Researcher: The target is a DUF7793 domain-containing protein from Bacteroidota, possibly only one domain of it. DUF marks a domain of unknown function.
Target sequence: MTENKDIEAKDILSKFKITKKLDYATIYRHKSRNIVMVKYSNSSIIDIANAVEISKNSQFAADLNRPVFALTVPGQYSEITSEAREFFGKDHFNQIVIQATAIIIKDLTHRITFNLYLKFNKPISPIIAFKSIPEAYNWLIDKGAK
The starting binder is a 77-residue minibinder built from four helices.
Starting binder sequence: SDDEEEEDREFFLRILESRGYNFTSEEVEAILRRYEELEDENPDGDFELRDFLDKLRSKDGISSETIDALLDFFRNL

The predicted pose of the binder on its target:
């Protein structure tokens, strides 16, 4: 079961190309769909300057004439400062332009905390955490990522 | 694994305690188990919060006081 999910994840990831490589994150664009993926480096601590740069490069990767979808893959032990979180929460691209965001959170406790928090604090666009890339990717397709 | 489940329970208990909430280990186990079952039944992640809470109360015996505390915890994150 896990092996099949890993094989499917590799196949899905092969459909993305790097558009920008930063020290703390790599920005990808899906080859045929309007999906932007951000993969955070392991042990990265994302401050507000990093968040601004990530938003800018994600916009460069997106086709802004179509609905934009996001896939976020945290690194092991990656963190986001309070100021960066506040920036993402107010950022027009992240809150309005992106139509849906899937985030990979493998750990059950963090995932339940994240998803239930958002049921109380609903964002303008849907955001959901998934335990695997295939689940997240399929959800984005279902939400209309073309 | 059993070790990962124990780590999940201890981590969640520690978060709750740090925010002033005193849940029992049995309550945390039920919350995590119930969530995971609903997540498996709804791979698109679109189950309703009300359904989760109703099942905690009706199937897991979680008291209304504990449900209210859980809601308060998530509301104030």
């Amino acid at each position: 079961m896990t092996e099949n999910k890993d094989i499917e994840a590799k196949d899905i990831l092969s459909k993305f190309k790097i558009t920008k490589k930063l020290d703390y994150a790599t920005i990808y664009r899906h080859k045929s769909r309007n999906i932007v993926m951000v993969k955070y480096s392991n042990s990265s601590i994302i401050d507000i300057a990093n968040a601004v740069e990530i938003s800018k490069n994600s916009q460069f990767a997106a086709d802004l004439n179509r609905p934009v979808f996001a896939l976020t893959v945290p690194g092991q032990y990656s963190e986001i400062t309070s100021e960066a979180r506040e920036f993402f929460g107010k950022d027009h691209f992240n809150q309005i332009v992106i139509q849906a965001t899937a985030i990979i959170i493998k750990d059950l406790t963090h995932r339940i905390t994240f998803n239930l928090y958002l049921k109380f604090n609903k964002p303008i666009s849907p955001i959901i955490a998934f335990k695997s890339i295939p689940e997240a990717y399929n959800w984005l397709i279902d939400k209309g990522a073309k | 694994s059993d070790d990962e489940e124990e780590e999940d329970r201890e981590f969640f208990l520690r978060i709750l305690e740090s925010r002033g909430y005193n849940f029992t280990s049995e309550e945390v186990e039920a919350i995590l188990r119930r969530y995971e079952e609903l997540e498996d039944e709804n791979p698109d992640g679109d189950f309703e919060l009300r359904d989760f809470l109703d099942k905690l109360r009706s199937k897991d015996g979680i008291s209304s006081e504990t449900i209210d505390a859980l809601l308060d915890f998530f509301r104030n994150l």
Where does it sit, and how far can we trust the answers?

Modeller: It sits mainly along a helical stretch of the target, from Leu108 to Phe120, with Asp107 in the loop just before. Target Leu108, Ile112, Leu116 and Phe120 offer greasy surface, while target Arg111 and Lys119 add positive charge. The binder's Phe12, Tyr35, Phe52 and Phe74 pack there, and its Glu39 pairs with target Arg111. Structures and binding effects alike are computed, not measured, so every outcome here is a prediction.

Researcher: The first step is L32Q, on helix 2. Does it bind more tightly or more loosely than the baseline?

Modeller: More tightly, by prediction, so L32Q joins the baseline. Leu32 packs on target Ile112; Gln32 packs on both Leu108 and Ile112. Binder Asp8 also gains side-chain hydrogen bonds to target Thr109. My inference is that glutamine's longer chain helps it touch both residues.

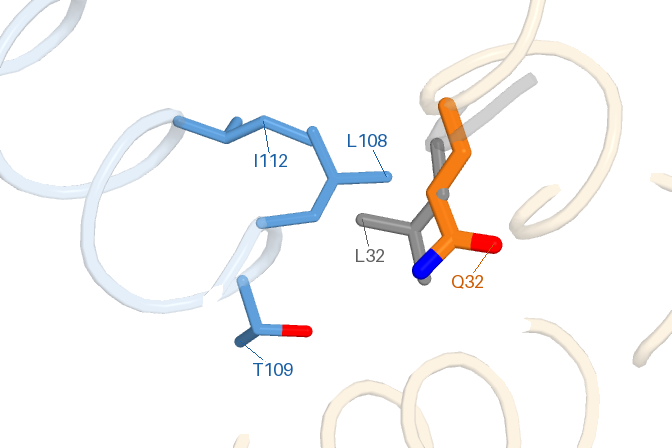
Close-up of L32Q with the old side chain in gray, the new one in orange, and target Leu108, Thr109 and Ile112 in blue. Throughout, dashed lines are the polar contacts of just the one model drawn; the discussion ignores those that don't recur across predictions.

Researcher: Next is F47D, in the loop before helix 3. What is its impact on binding strength?

Modeller: Predicted binding strength decreases, and the baseline stays as it is. Phe47 packs on target Leu116 and Lys119, and its backbone hydrogen-bonds to Lys119. Asp47 keeps no steady contact with the target. Those losses may explain the result, though they don't prove it.

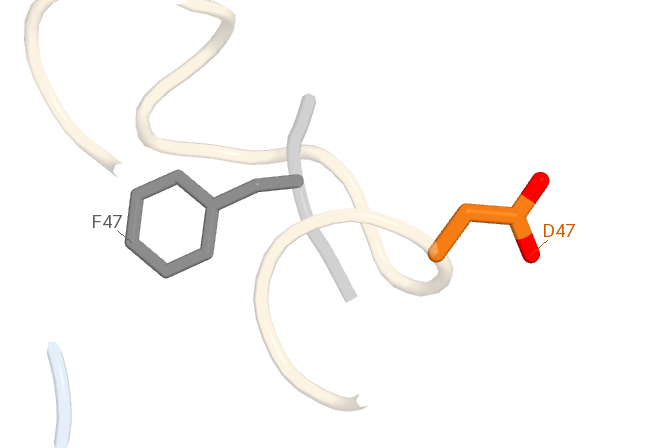
Close-up of F47D, with the old binder laid onto the new pose and no target residue near enough to be drawn.

Researcher: Now I15L, on helix 1. True or false: it changes binding very little?

Modeller: False; binding is predicted to improve, and I15L is carried forward. Ile15 only grazes target Thr109, while Leu15 grazes Thr109 and Thr113. Binder Phe73 and Phe74 now pack on Thr113 too. Both side chains are greasy and equal in size, so I infer that the difference in shape matters.

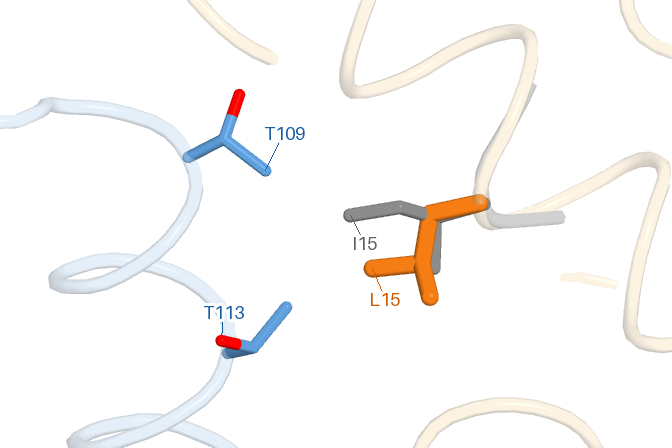
Close-up of I15L beside target Thr109 and Thr113.

Researcher: Would D8Q, near the start of helix 1, make the binder better?

Modeller: Probably not; it looks far worse in the prediction, and the baseline keeps Asp8. Asp8 sits near target Asp107, a like charge, but its side chain hydrogen-bonds to Thr109. Gln8 turns to the backbone of target Leu108 instead, keeping only its own backbone hydrogen bond to Thr109. The lost Thr109 bonds are a plausible cause, but they hardly account for so large a drop.

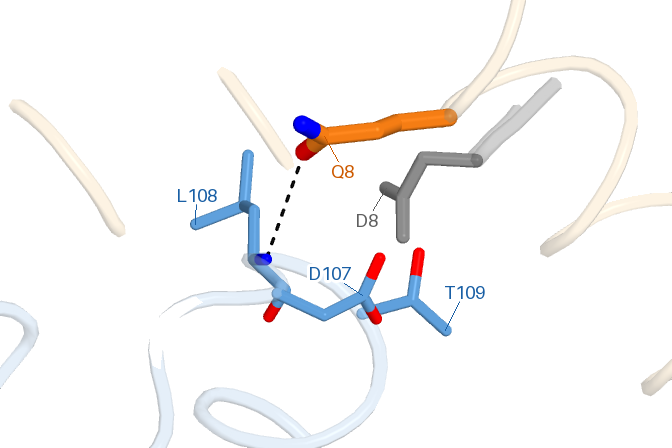
Close-up of D8Q with target Asp107, Leu108 and Thr109.

Researcher: The next step combines E36H on helix 2, D46E in the loop, and L71N and R75Y on helix 4. Tighter or looser?

Modeller: Much looser, according to the model, so none of the four is kept. In the baseline, Glu36 packs on target Leu108 and Leu71 on Phe120, while Asp46 grazes Lys119 and Arg75 grazes Phe120. The variant has no reliable predicted placement, so its new contacts can't be read. Polar Asn71 is a poor match for greasy Phe120, I'd infer, but the step doesn't isolate it.

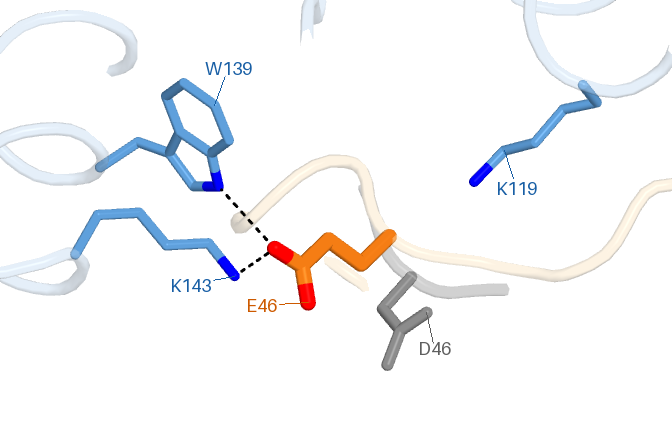
Close-up of D46E with target Lys119, Trp139 and Lys143.

Researcher: Back to position 47, with F47E. What happens to binding strength?

Modeller: Predicted binding strength is essentially unaffected, and the baseline keeps Phe47. Glu47, like Asp47, loses the packing on target Leu116 and the backbone hydrogen bond to Lys119. Here binder Asp44 gains a backbone hydrogen bond to Lys119, which may compensate in part. The contacts don't settle why glutamate is tolerated better than aspartate.

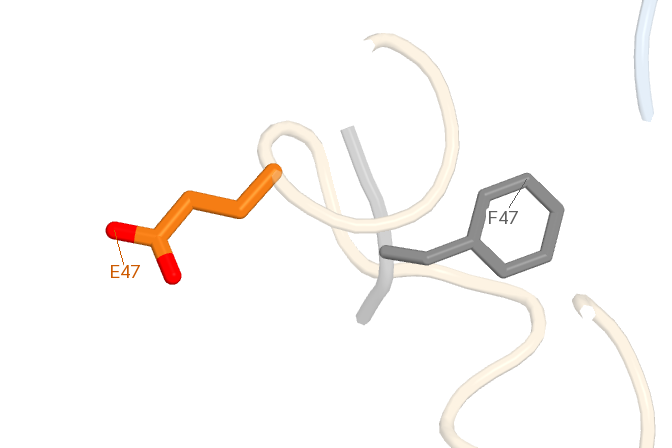
Close-up of F47E, with the old binder laid onto the new pose and no target residue near enough to be drawn.

Researcher: Now E5F and E10D on helix 1, L49V on helix 3 and R75Q on helix 4, all together. True or false: little changes?

Modeller: False; binding is predicted to improve, and all four changes enter the baseline. Positions 5 and 10 have no steady target contact before or after. Leu49 packs on target Phe120, and Val49 packs on Lys119 as well. Arg75 only grazes Phe120, where Gln75 packs against it. Losing arginine's charge beside a greasy ring may help, but the credit belongs to the group.

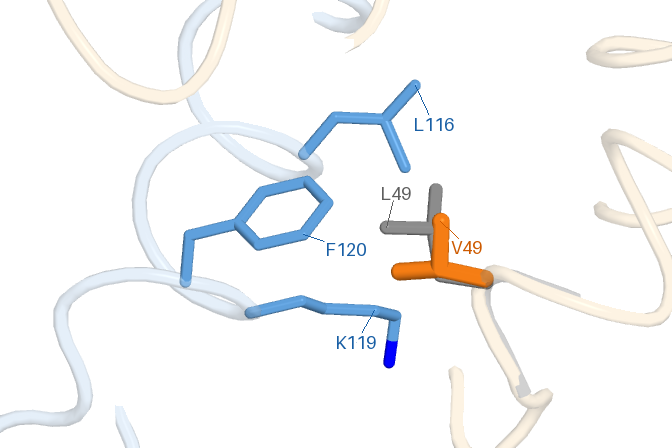
Close-up of L49V with target Leu116, Lys119 and Phe120.

Researcher: Would F74N, on helix 4, make the binder better?

Modeller: Probably not; the prediction is far worse, and Phe74 stays. Phe74 packs on target Ile112, Thr113, Leu116 and Phe120, in the middle of the greasy surface. With Asn74 the model finds no dependable placement. Asparagine is smaller and polar, so I infer that it can't replace the ring's greasy contact.

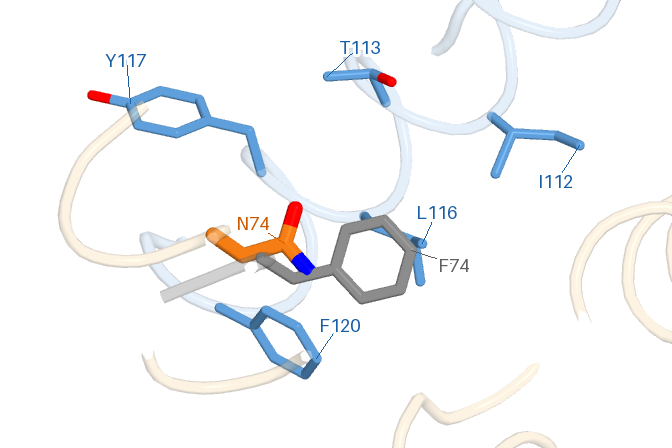
Close-up of F74N with target Ile112, Thr113, Leu116, Tyr117 and Phe120.

Researcher: Next come F11A on helix 1, Q32F and E39A on helix 2, and V49L on helix 3. Tighter or looser than the baseline?

Modeller: Far looser, as modelled, so the baseline is unchanged. Phe11 packs on target Thr109 and His110; Ala11 reaches only Thr109. Phe32 packs on Leu108 and Ile112, where Gln32 has only Leu108, and Leu49 matches Val49's contacts. Glu39 has a salt bridge with target Arg111, and Ala39 has nothing. Losing that charge pair is a likely contributor, though the changes aren't separated.

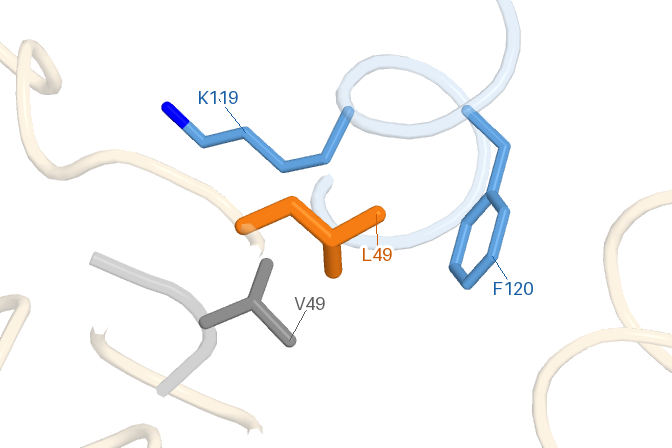
Close-up of V49L with target Lys119 and Phe120.

Researcher: D8Q returns, now with S18R on helix 1 and E36M on helix 2. What is the impact on binding strength?

Modeller: Predicted binding strength increases, and all three changes are carried forward. Gln8 now keeps hydrogen bonds to target Thr109, along with packing on Asp107 and Leu108. Ser18 touches nothing; Arg18 packs on target Ile45 and Glu79 and forms a salt bridge with Glu79. Met36 still packs on Leu108, as Glu36 does. Binder Glu7 and Phe11 also gain contact with target Tyr77. The new pairing of opposite charges probably helps, but the gain belongs to the trio.

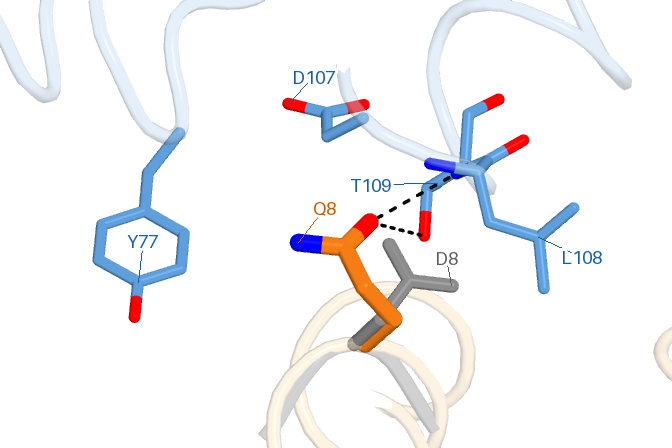
Close-up of D8Q in this combination, with the old binder laid onto the new pose beside target Tyr77, Asp107, Leu108 and Thr109.

Researcher: Then D2E, at the start of helix 1. True or false: it changes binding very little?

Modeller: True, by prediction; the two are about level, and the baseline keeps Asp2. Neither Asp2 nor Glu2 has a steady target contact. The charge is also the same, so a flat result is unsurprising.

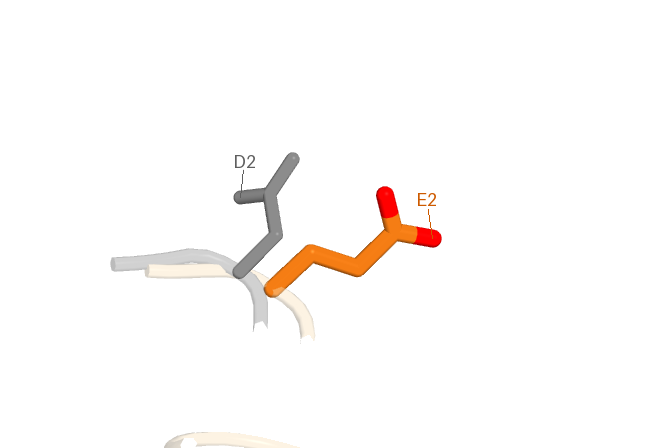
Close-up of D2E, with no target residue near enough to be drawn.

Researcher: Would F11Y on helix 1, M36F on helix 2, and L71A and F74Y on helix 4 make a better binder together?

Modeller: Probably not; the combination is predicted to be far worse, and none of it is kept. In the baseline, Phe11 packs on target Tyr77, Glu79, Thr109 and His110, and Met36 on Leu108. Leu71 packs on Phe120, and Phe74 on Ile112, Leu116 and Phe120. The variant's placement is too uncertain to show what replaces these. Alanine's smaller greasy surface at 71 may hurt, but no single change can be blamed.

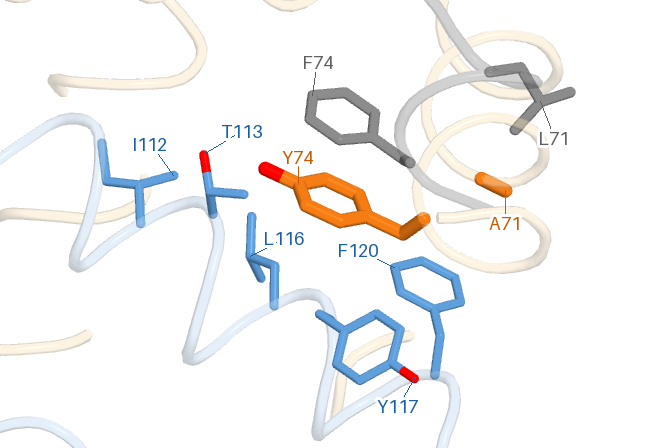
Close-up of L71A and F74Y with target Ile112, Thr113, Leu116, Tyr117 and Phe120.

Researcher: The next step joins F12W and R18E on helix 1 with Y35M on helix 2. Tighter or looser?

Modeller: Much looser in the prediction, so the baseline stands. Phe12 packs on target Thr109 and Ile112. Tyr35 packs on Leu108, Arg111, Ile112 and Leu116 and hydrogen-bonds to Asn115. Arg18 pairs with Glu79, so Glu18 would set two negative charges near each other. That is a reasonable suspect, but the variant has no trustworthy pose and the changes aren't isolated.

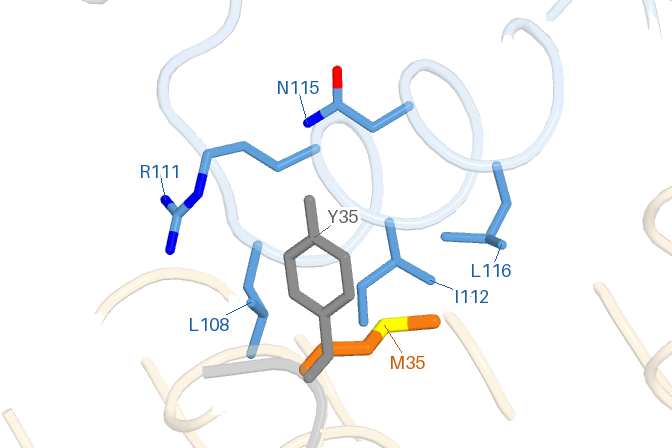
Close-up of Y35M, with the variant laid onto the earlier design's pose beside target Leu108, Arg111, Ile112, Asn115 and Leu116.

Researcher: Now R14K on helix 1, E39M on helix 2, L71M on helix 4 and L77I at the C-terminal end. What happens to binding strength?

Modeller: Predicted binding strength decreases sharply, and the baseline is kept. Met71 still packs on target Phe120, and Ile77 on Thr113 and Tyr117, just as the leucines do. Arg14's slight touch on Tyr77 disappears with Lys14. Met39 loses both the packing and the salt bridge with Arg111, since it has no charge to offer. That loss probably contributes, within a mixed step.

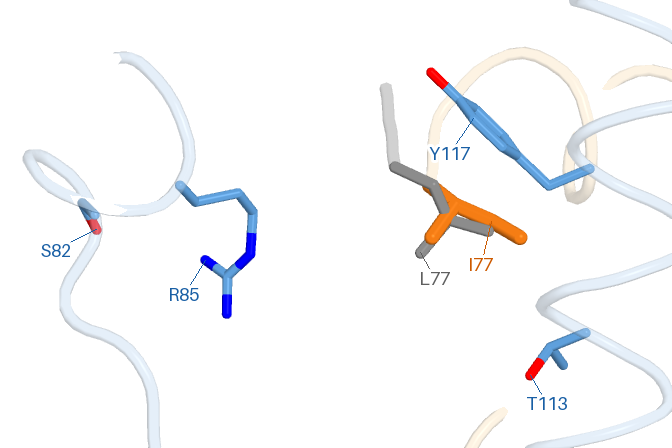
Close-up of L77I with target Ser82, Arg85, Thr113 and Tyr117.

Researcher: Next are Q8Y and R14E on helix 1, with G45E in the loop. True or false: binding hardly changes?

Modeller: False; binding is predicted to deteriorate badly, and the baseline is unchanged. Gln8 hydrogen-bonds to target Thr109 and to the backbone of Leu108, and Gly45's backbone bonds to Lys119. Arg14 merely grazes Tyr77. The variant can't be placed with confidence. Tyrosine lacks glutamine's amide, so those side-chain bonds may be lost, but the cause remains open.

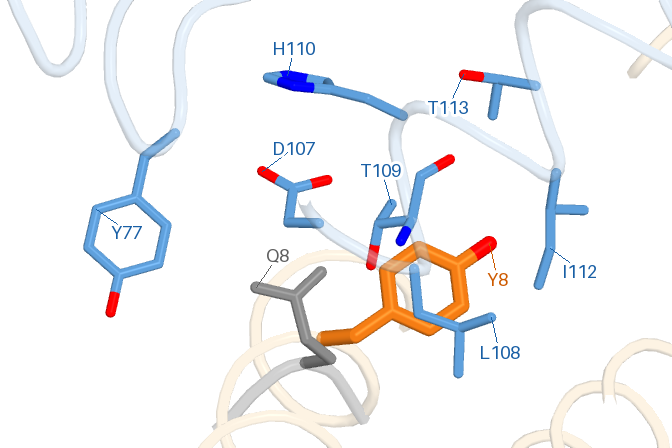
Close-up of Q8Y, with the variant laid onto the earlier design's pose beside target Tyr77, Asp107, Leu108, Thr109, His110, Ile112 and Thr113.

Researcher: Would V49M, on helix 3, make the binder better?

Modeller: Probably not; it looks unchanged in the prediction, and Val49 stays. Both side chains pack on target Leu116, Lys119 and Phe120. Since both are greasy, I infer that either suits this patch.

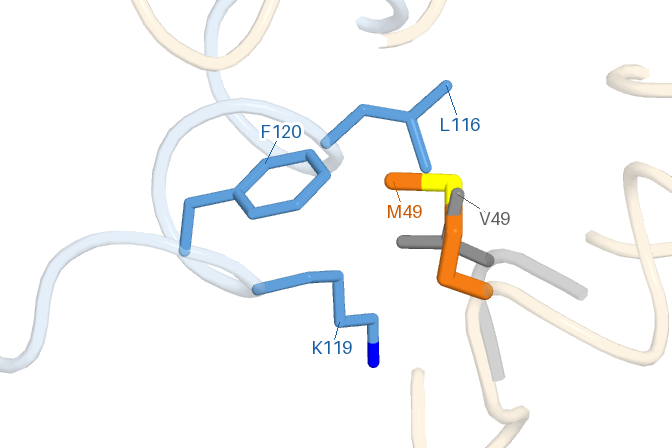
Close-up of V49M with target Leu116, Lys119 and Phe120.

Researcher: And F11V on helix 1, F47Q in the loop and L71F on helix 4, taken together: tighter or looser?

Modeller: Far looser, the model predicts, so the baseline keeps all three original residues. Val11 packs only on target Thr109, losing Tyr77, Glu79 and His110. Gln47 keeps the backbone hydrogen bond to Lys119 but not Phe47's packing, while Phe71 still packs on Phe120. Valine's smaller side chain may explain the loss around position 11, though not necessarily the whole drop.

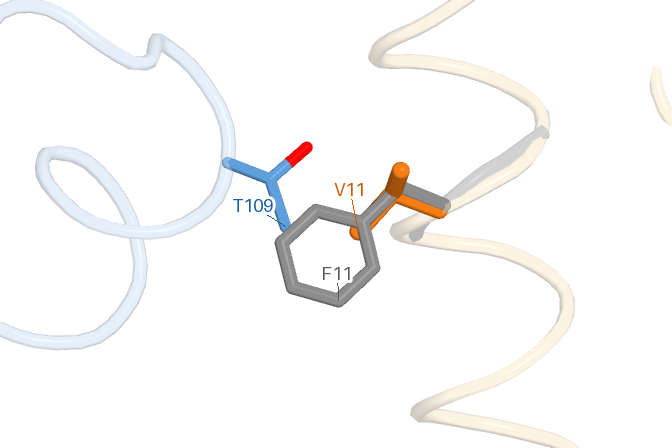
Close-up of F11V, with the old binder laid onto the new pose beside target Thr109.

Researcher: Which design is best overall, then?

Modeller: The baseline set by D8Q, S18R and E36M, which also carries L32Q, I15L, E5F, E10D, L49V and R75Q. It is predicted to bind far better than the starting design.
Final binder sequence: SDDEFEEQRDFFLRLLERRGYNFTSEEVEAIQRRYMELEDENPDGDFEVRDFLDKLRSKDGISSETIDALLDFFQNL

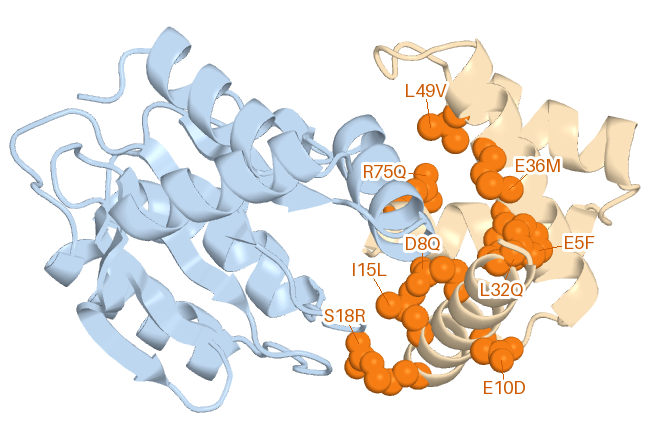
The whole final complex, with the target in pale blue, the binder in pale orange, and side chains that differ from the start as orange spheres.

Researcher: So what does this target want from a binder?

Modeller: The predictions favor a greasy core facing target Leu108, Ile112, Leu116 and Phe120. Phe74 is its clearest anchor, as asparagine alone there is strongly disfavored. Phe11, Tyr35 and Leu71 look worth keeping, but their replacements were only tried in mixed steps. Position 49 accepts valine or methionine. At 47, phenylalanine is a sound choice, glutamate is tolerated and aspartate is not.

Around that core, the predictions favor matching charge and polarity: Glu39 for target Arg111, Arg18 for target Glu79, and Gln32 over leucine beside Leu108. The evidence for Glu39 and Arg18 comes from combined changes. Position 8 depends on context, since glutamine fails alone but does well alongside Arg18 and Met36. What to avoid is a small polar residue in the greasy core, and probably also the loss or reversal of a charge that pairs with the target.